# Side-chain swaps in a nanobody against a clostridial Se/S carrier-like protein

The target is the putative Se/S carrier protein-like domain-containing protein from Clostridia.

Target sequence: MDVRMITVSSQTIAIKAQRMLRKNGIRCKIVRPSPRQTPHGCGFGLQVDVYSVAAAMDFLEAADIPFGDVVG

Starting nanobody, numbered sequentially along the chain: QVQLQESGGGLVEAGGSLRLSCLGSGLFKSLKLFGWFRQAPGKEREFVASIRGADGTTNYADSVKGRFTISRDNAKNTVYLQMSSLKPEDTAVYYCAGLLSGGANVWGQGTQVTVSS

A model of the two together, with the target as the first chain:
């Protein structure tokens, strides 16, 4: 299955986001983006199935969890 | 406070249709996101569908896309899941839930849907 990465700025945010998405039935894995995937130099990503990206973003927004670009 | 109660579950033949209802009480309109979830025995709870409180944007799990429709009636404080073309693999306990600011969920008690072959 194809995946995408939702970028986040810190490990603390990534863990909070992963826990929230998992309890809402959305599988995700914390990953480190490559330097080309995050031109601002650092961060973490939430790897989700491509079909889950829109729902995941809705859950993150509703939970006031900040996230950056979606890459992949 | 918000409380959610599902109804409309039951036994249905494969290929059939069923409509689930989720009645909210309390501050129902304070929920930012509404969703339907399901859990089969021995499996993890799975996202099925969601609808935004603010603008009604919907999202669906790939396994139900084109077959299920989520909708909302704010006047009745109710969220619906219209299920069609049901398959035995849709058999599960279906839960409605709402998401509060900060990520906390309000869950209903669940309603059983059983799809016979």
């Amino acid at each position: 299955m194809d995946v995408r990465m939702i970028t986040v700025s810190s490990q603390t945010i990534a863990i909070k986001a992963q826990r929230m998405l998992r309890k809402n039935g959305i599988r995700c894995k914390i990953v480190r983006p490559s330097p080309r995937q995050t031109p601002h130099g650092c961060g973490f990503g939430l790897q989700v199935d491509v079909y889950s990206v829109a729902a995941a973003m809705d859950f993150l927004e509703a939970a006031d969890i900040p996230f950056g670009d979606v890459v992949g | 406070q918000v409380q959610l109660q599902e109804s409309g579950g039951g036994l249905v033949e494969a290929g059939g249709s069923l409509r689930l209802s989720c009645l909210g009480s309390g501050l129902f309109k304070s929920l930012k996101l509404f969703g339907w979830f399901r859990q089969a025995p021995g499996k993890e709870r799975e996202f099925v569908a969601s609808i935004r409180g603010a603008d009604g944007t919907t999202n669906y799990a790939d396994s139900v896309k084109g077959r299920f429709t989520i909708s909302r009636d704010n006047a009745k404080n109710t969220v619906y899941l219209q299920m069609s073309s049901l398959k035995p693999e849709d058999t599960a306990v279906y839960y409605c839930a709402g998401l509060l600011s900060g990520g906390a969920n309000v869950w209903g008690q669940g309603t059983q849907v059983t799809v016979s072959s």

All structures and binding outcomes here are computed predictions, and none has been measured in an experiment.

## N59Y/L100Y/S101G

The mutant N59Y/L100Y/S101G comes out far behind the starting nanobody in the prediction. Originally, binder Asn59 in CDR2 rests against target Ala54 and Ala55 and hydrogen-bonds to Asp58. In CDR3, Ser101 bonds to target Asp64, while Leu100 only grazes target Ala62. The swaps remove both bonding side chains and add two bulky rings, and the mutant cannot be placed reliably. The starting nanobody remains the working design.

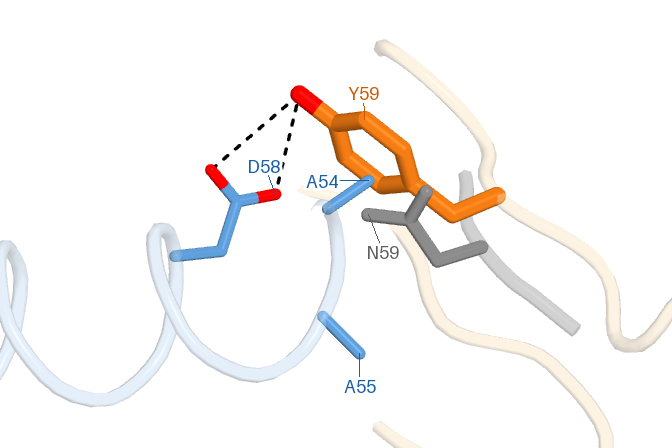
N59Y beside target Ala54, Ala55 and Asp58, with the old side chain gray, the new one orange and target residues blue. The close-ups each come from a single predicted structure, whose polar contacts are dashed; the text counts only contacts that most of the models share.

## K32N/N105D

K32N/N105D heavily underperforms the working design in silico. Binder Lys32 in CDR1 normally lies against target Ala62 and forms a salt bridge with Asp64, and binder Asn105 hydrogen-bonds to target Asn24. No dependable complex emerges after the swaps. Removing a positive charge and adding a negative one plausibly suits this acidic site poorly.

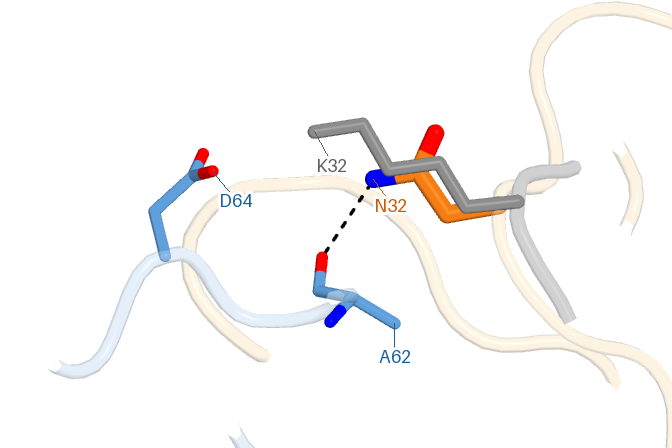
K32N with target Ala62 and Asp64.

## L99F/N105K

With L99F/N105K, the nanobody falls far behind in the prediction. Binder Leu99 makes a nonpolar contact with target Phe59 and Ala62, where a rigid phenylalanine ring may not fit. Lysine at binder position 105 also replaces the amide that bonds to target Asn24. The mutant's placement is too uncertain to separate these explanations.

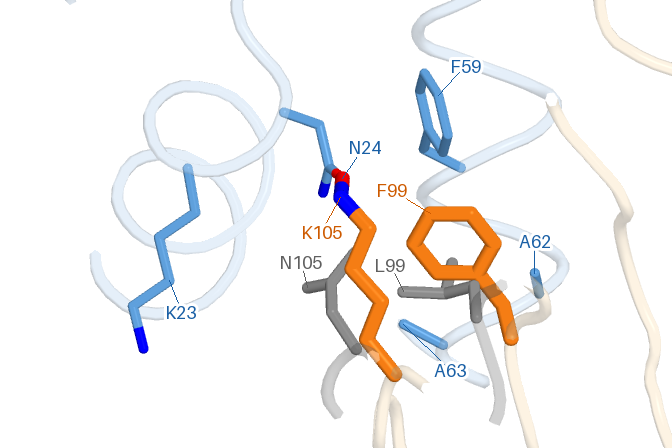
L99F/N105K among target Lys23, Asn24, Phe59, Ala62 and Ala63.

## L99M/G103S

L99M/G103S underperforms the working design in silico. Binder Met99 keeps leucine's contacts with target Phe59 and Ala62 and adds Ala63. However, binder Ser103 lacks the backbone hydrogen bond that glycine makes to target Lys23, and the nanobody's framework residue Phe47 loses its backbone-to-backbone bond with target Gly25. The added nonpolar contact apparently fails to compensate.

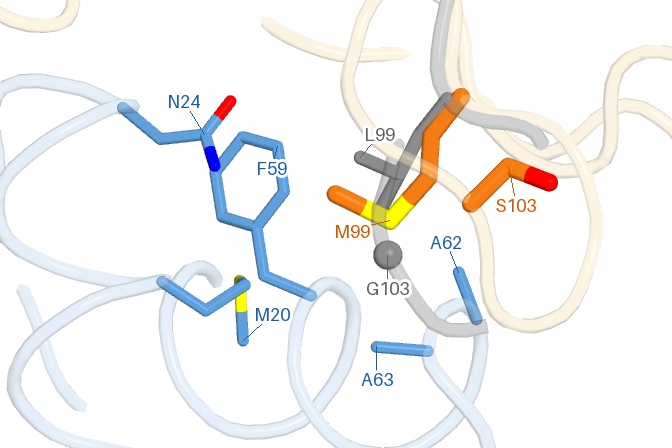
L99M/G103S with target Met20, Asn24, Phe59, Ala62 and Ala63.

## K32R/R52A/N59S

The prediction puts K32R/R52A/N59S far behind, without a trustworthy binding arrangement. In the working design, target Asp58 receives both a salt bridge from binder Arg52 and a hydrogen bond from binder Asn59. Alanine cannot supply the first, and serine may be too short for the second. Binder Arg32 retains the charge that pairs with target Asp64, although its different shape could also matter.

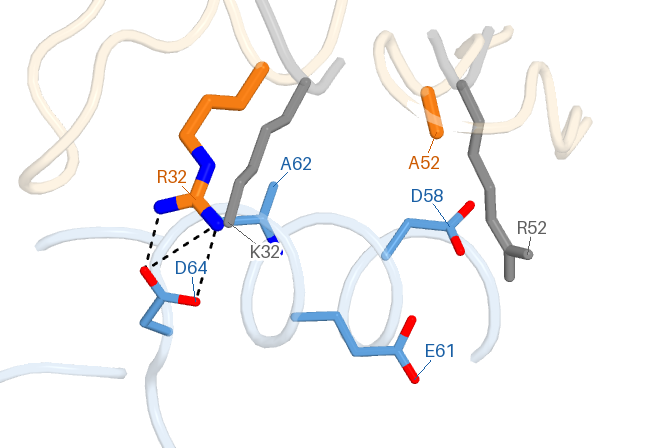
K32R and R52A near target Asp58, Glu61, Ala62 and Asp64.

## L100G/N105Q

L100G/N105Q comes out ahead in the prediction and becomes the working design. Binder Gln105 preserves the hydrogen bond to target Asn24 with a longer side chain, and Gly100, like the leucine before it, only brushes target Ala62. Nearby, the backbone of binder Gly102 gains a bond to target Asp64, while the bonds from binder Ser101 to that aspartate and from Gly103 to target Lys23 disappear. CDR3 may settle more comfortably, but neither swap can be credited alone.

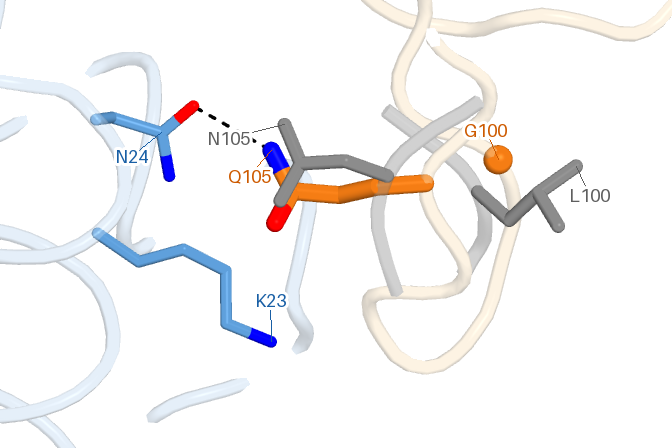
N105Q and L100G, shown with target Lys23 and Asn24.

## R52K/G100A

R52K/G100A outperforms the working design in silico, and both swaps are carried forward. Binder Lys52 keeps arginine's packing and salt bridge with target Asp58 and also pairs with Glu61, so one positive group serves two carboxylates a helical turn apart. Binder Ala100 still makes only glancing contact with target Ala62, while Ser101 regains its bond to target Asp64. Either added polar contact could contribute.

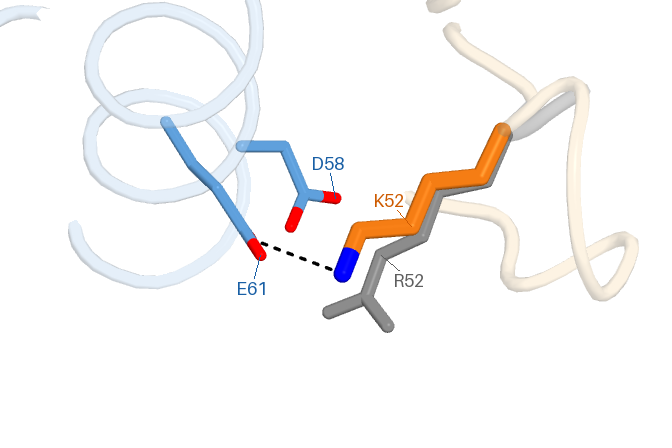
R52K beside target Asp58 and Glu61.

## K32D/A100L/G103E

In silico, K32D/A100L/G103E underperforms by a wide margin and has no well-defined position on the target. Binder Ala100 and Gly103 have little contact to lose, whereas Lys32 supplies the salt bridge to target Asp64. Reversing that charge and adding a glutamate probably sets up repulsion with the acidic surface.

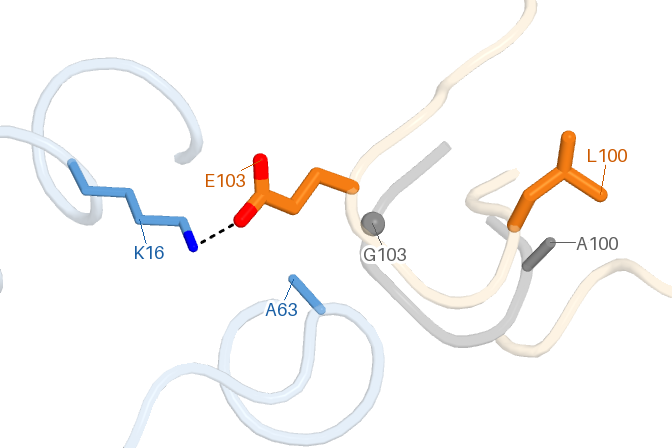
G103E and A100L with target Lys16 and Ala63.

## K32R/L33M/Q105D

The mutant K32R/L33M/Q105D lands far behind in the prediction. Binder Leu33 ordinarily nestles against target Asp58, Phe59 and Ala62, while Lys32 and Gln105 engage target Asp64 and Asn24, respectively. Methionine may match the helix less well than branched leucine, and aspartate turns a neutral amide into a shorter acid. Without a reliable modelled complex, the cause stays open.

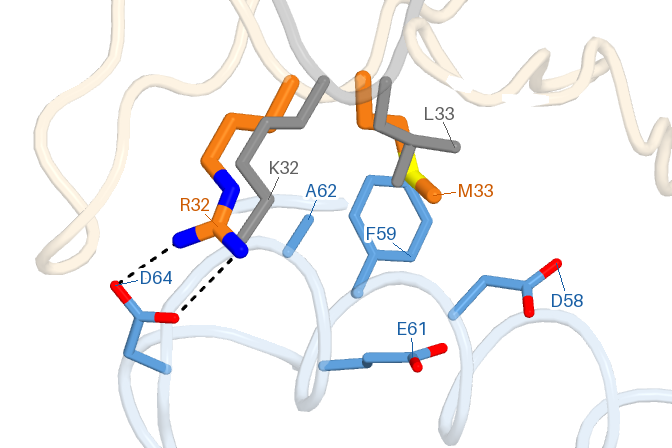
L33M and K32R near target Asp58, Phe59, Glu61, Ala62 and Asp64.

## K29S/L31F/T57S

K29S/L31F/T57S comes out ahead in the prediction and takes over as the working design. Binder positions 29 and 31 in CDR1 and 57 in CDR2 make no persistent contact with the target before or after the swaps. Elsewhere, binder Leu99 gives up a contact with target Ala63. The contacts do not explain this gain.

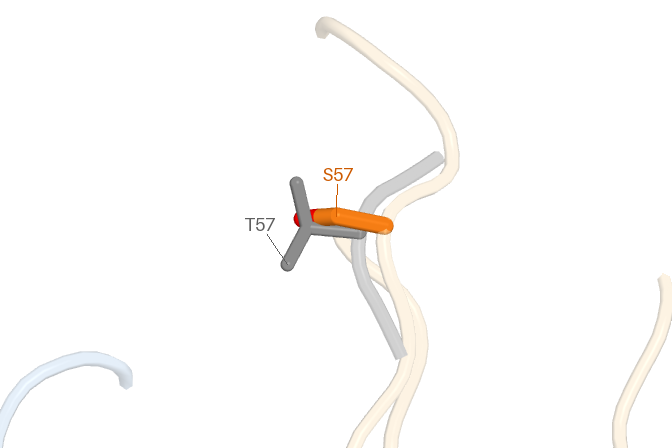
T57S, with no target residue near enough to draw.

## K52R/G102S

K52R/G102S underperforms sharply in silico. Binder Arg52 retains the salt bridges to target Asp58 and Glu61, so lost charge pairing is an unlikely cause. Binder Ser102 loses glycine's backbone bond to target Asp64, and binder Leu99 trades target Phe59 for Ala63. A shift in CDR3 may contribute, although these contacts leave the size of the drop unexplained.

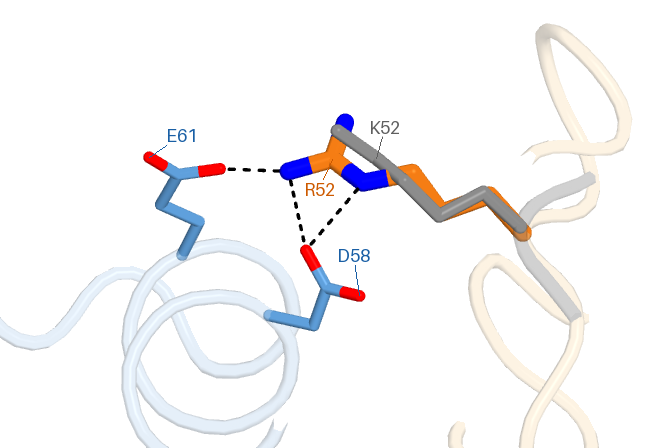
K52R beside target Asp58 and Glu61.

## G102Q/G103D

G102Q/G103D finishes about level with the working design in the prediction and is not adopted. Binder Gln102 exchanges the backbone bond to target Asp64 for packing against Ala63. Binder Asp103 makes no lasting contact where glycine skims target Met20, Ala62 and Ala63. Binder Leu99 again loses target Phe59, so this loss and that of the backbone bond can be tolerated, perhaps because the glutamine compensates.

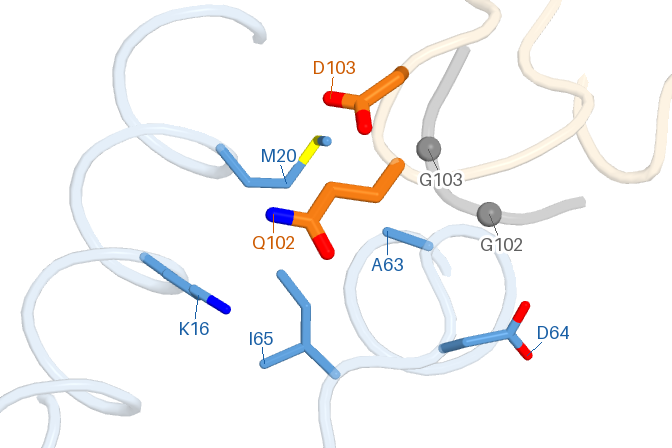
G102Q/G103D with target Lys16, Met20, Ala63, Asp64 and Ile65.

## L33Y/L99F

The prediction leaves L33Y/L99F far behind the working design. Binder Leu33 and Leu99 both lean on target Phe59 and Ala62, and Leu99 also reaches target Met20. With aromatic rings at both positions, no convincing complex forms. The larger side chains may crowd the target helix.

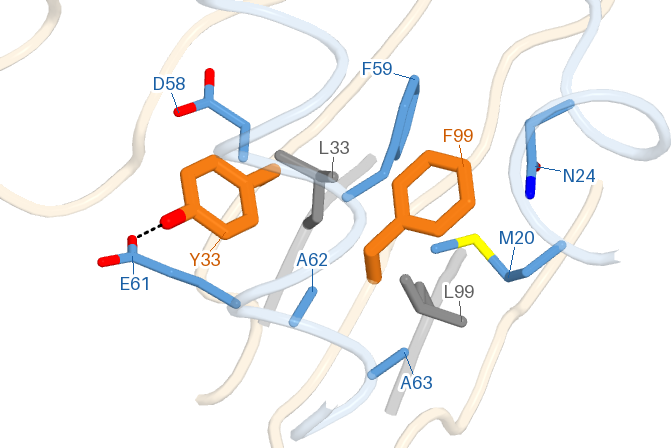
L33Y/L99F among target Met20, Asn24, Asp58, Phe59, Glu61, Ala62 and Ala63.

## L33E/Q105Y

L33E/Q105Y greatly underperforms in silico, and its binding geometry is unresolved. Glutamate at binder position 33 would put a negative charge beside target Asp58 and against nonpolar Phe59 and Ala62, a likely penalty. Tyrosine at binder position 105 also removes the amide that bonds to target Asn24.

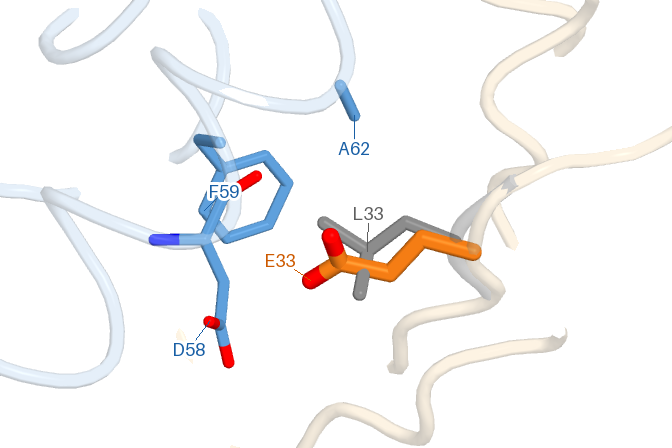
L33E laid onto the working design's pose, with target Asp58, Phe59 and Ala62.

## L33F/N59L

The pair L33F/N59L comes out far behind in the prediction, with no secure placement. Both new side chains are hydrophobic, but phenylalanine needs more room than binder Leu33 takes against the helix. Leucine at binder position 59 resembles asparagine in size yet cannot reproduce its hydrogen bond to target Asp58. Either mismatch could be responsible.

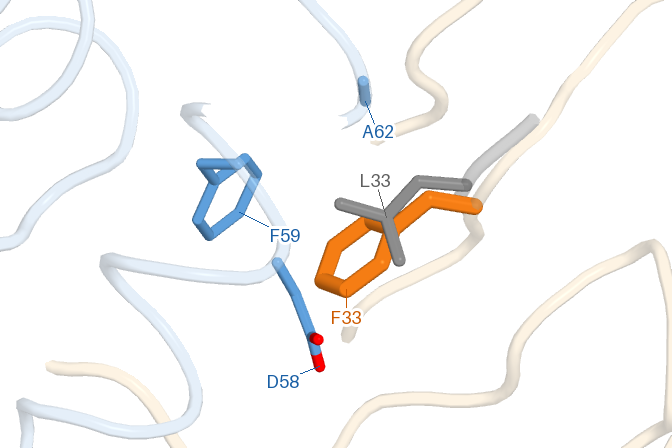
L33F beside target Asp58, Phe59 and Ala62.

## L33A/S50V

With L33A/S50V, the nanobody underperforms severely in silico and finds no reliable fit. Alanine is probably too short to maintain the contacts of binder Leu33 with target Asp58, Phe59 and Ala62. Binder Ser50 in CDR2 lies just within reach of target Asp58, and valine would bring a branched nonpolar group near that charge.

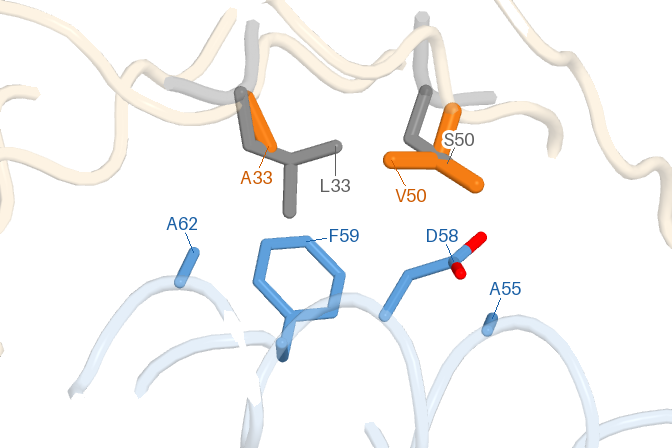
L33A/S50V with target Ala55, Asp58, Phe59 and Ala62.

## S101D/G102T

S101D/G102T falls behind the working design in the prediction. Binder Ser101 and Gly102 both hydrogen-bond to target Asp64, whereas neither replacement holds a stable contact, and the new aspartate may be repelled. Binder Lys32 gains a bond to the backbone of target Ala62, and Leu99 moves from target Phe59 to Ala63, but these adjustments seem insufficient.

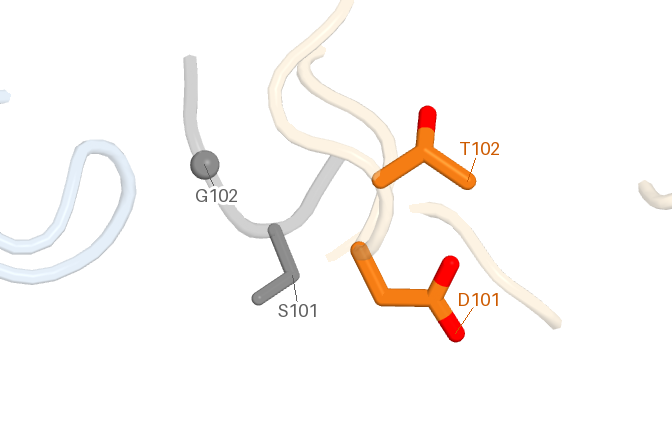
G102T and S101D, with the old binder laid onto the new pose and no target residue close enough to draw.

## L33A/L99F

In the prediction, L33A/L99F ends up far behind. It shrinks one of the binder leucines that share target Phe59 and Ala62 and enlarges the other. No credible complex results, which suggests that bulk added at one position cannot replace packing removed at the other.

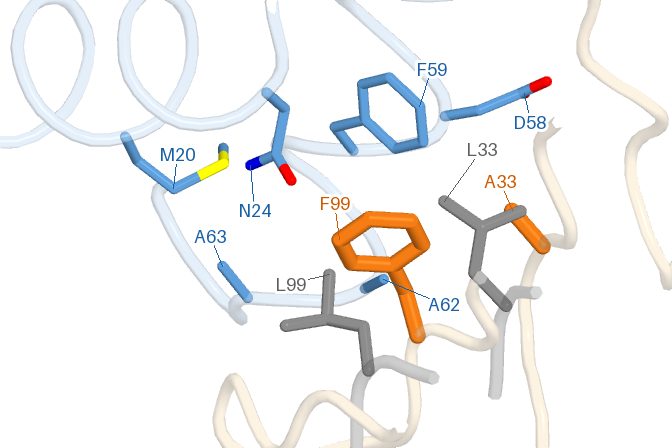
L99F and L33A among target Met20, Asn24, Asp58, Phe59, Ala62 and Ala63.

## K29S/L31F/R52K/T57S/L100A/N105Q

The best design overall carries K29S/L31F/R52K/T57S/L100A/N105Q. It comes out far ahead of the starting nanobody in the prediction, and its interface is modelled with moderate confidence.

Final sequence: QVQLQESGGGLVEAGGSLRLSCLGSGLFSSFKLFGWFRQAPGKEREFVASIKGADGSTNYADSVKGRFTISRDNAKNTVYLQMSSLKPEDTAVYYCAGLASGGAQVWGQGTQVTVSS

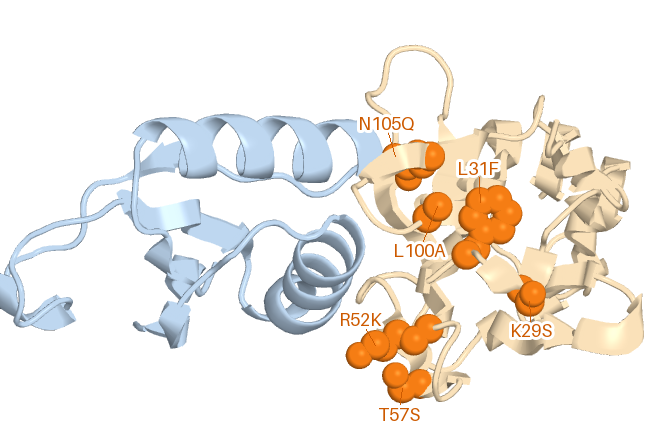
The whole final complex, with the target pale blue, the binder pale orange and side chains that differ from the start as orange spheres.

The predictions favor a binder that covers target Phe59 and Ala62 with medium-sized aliphatic side chains, here Leu33 and Leu99. Every mutant altering either leucine falls behind, although swaps always come in groups, so preferences at single positions remain inferences. The unvaried nanobody framework extends the interface: Phe37 and Phe47 also meet target Phe59, Phe47 and Arg45 bond to the target backbone at Gly25 and Lys23, respectively, and Asp62 rests on target Tyr51.

Around this core, the predictions favor positive charges and neutral hydrogen-bonding groups. Binder Lys32 pairs with target Asp64, and Lys52 with target Asp58 and Glu61. The amides of binder Asn59 and Gln105 serve target Asp58 and Asn24, while the small binder residues Ser101 and Gly102 bond to target Asp64, with some latitude at binder positions 102 and 103. The changes to avoid, on these predictions, are aromatic rings at binder positions 33 and 99, a small or charged residue at 33, loss of the amides at 59 and 105, and acids at 32 or 101, where they would face the target's own negative charge.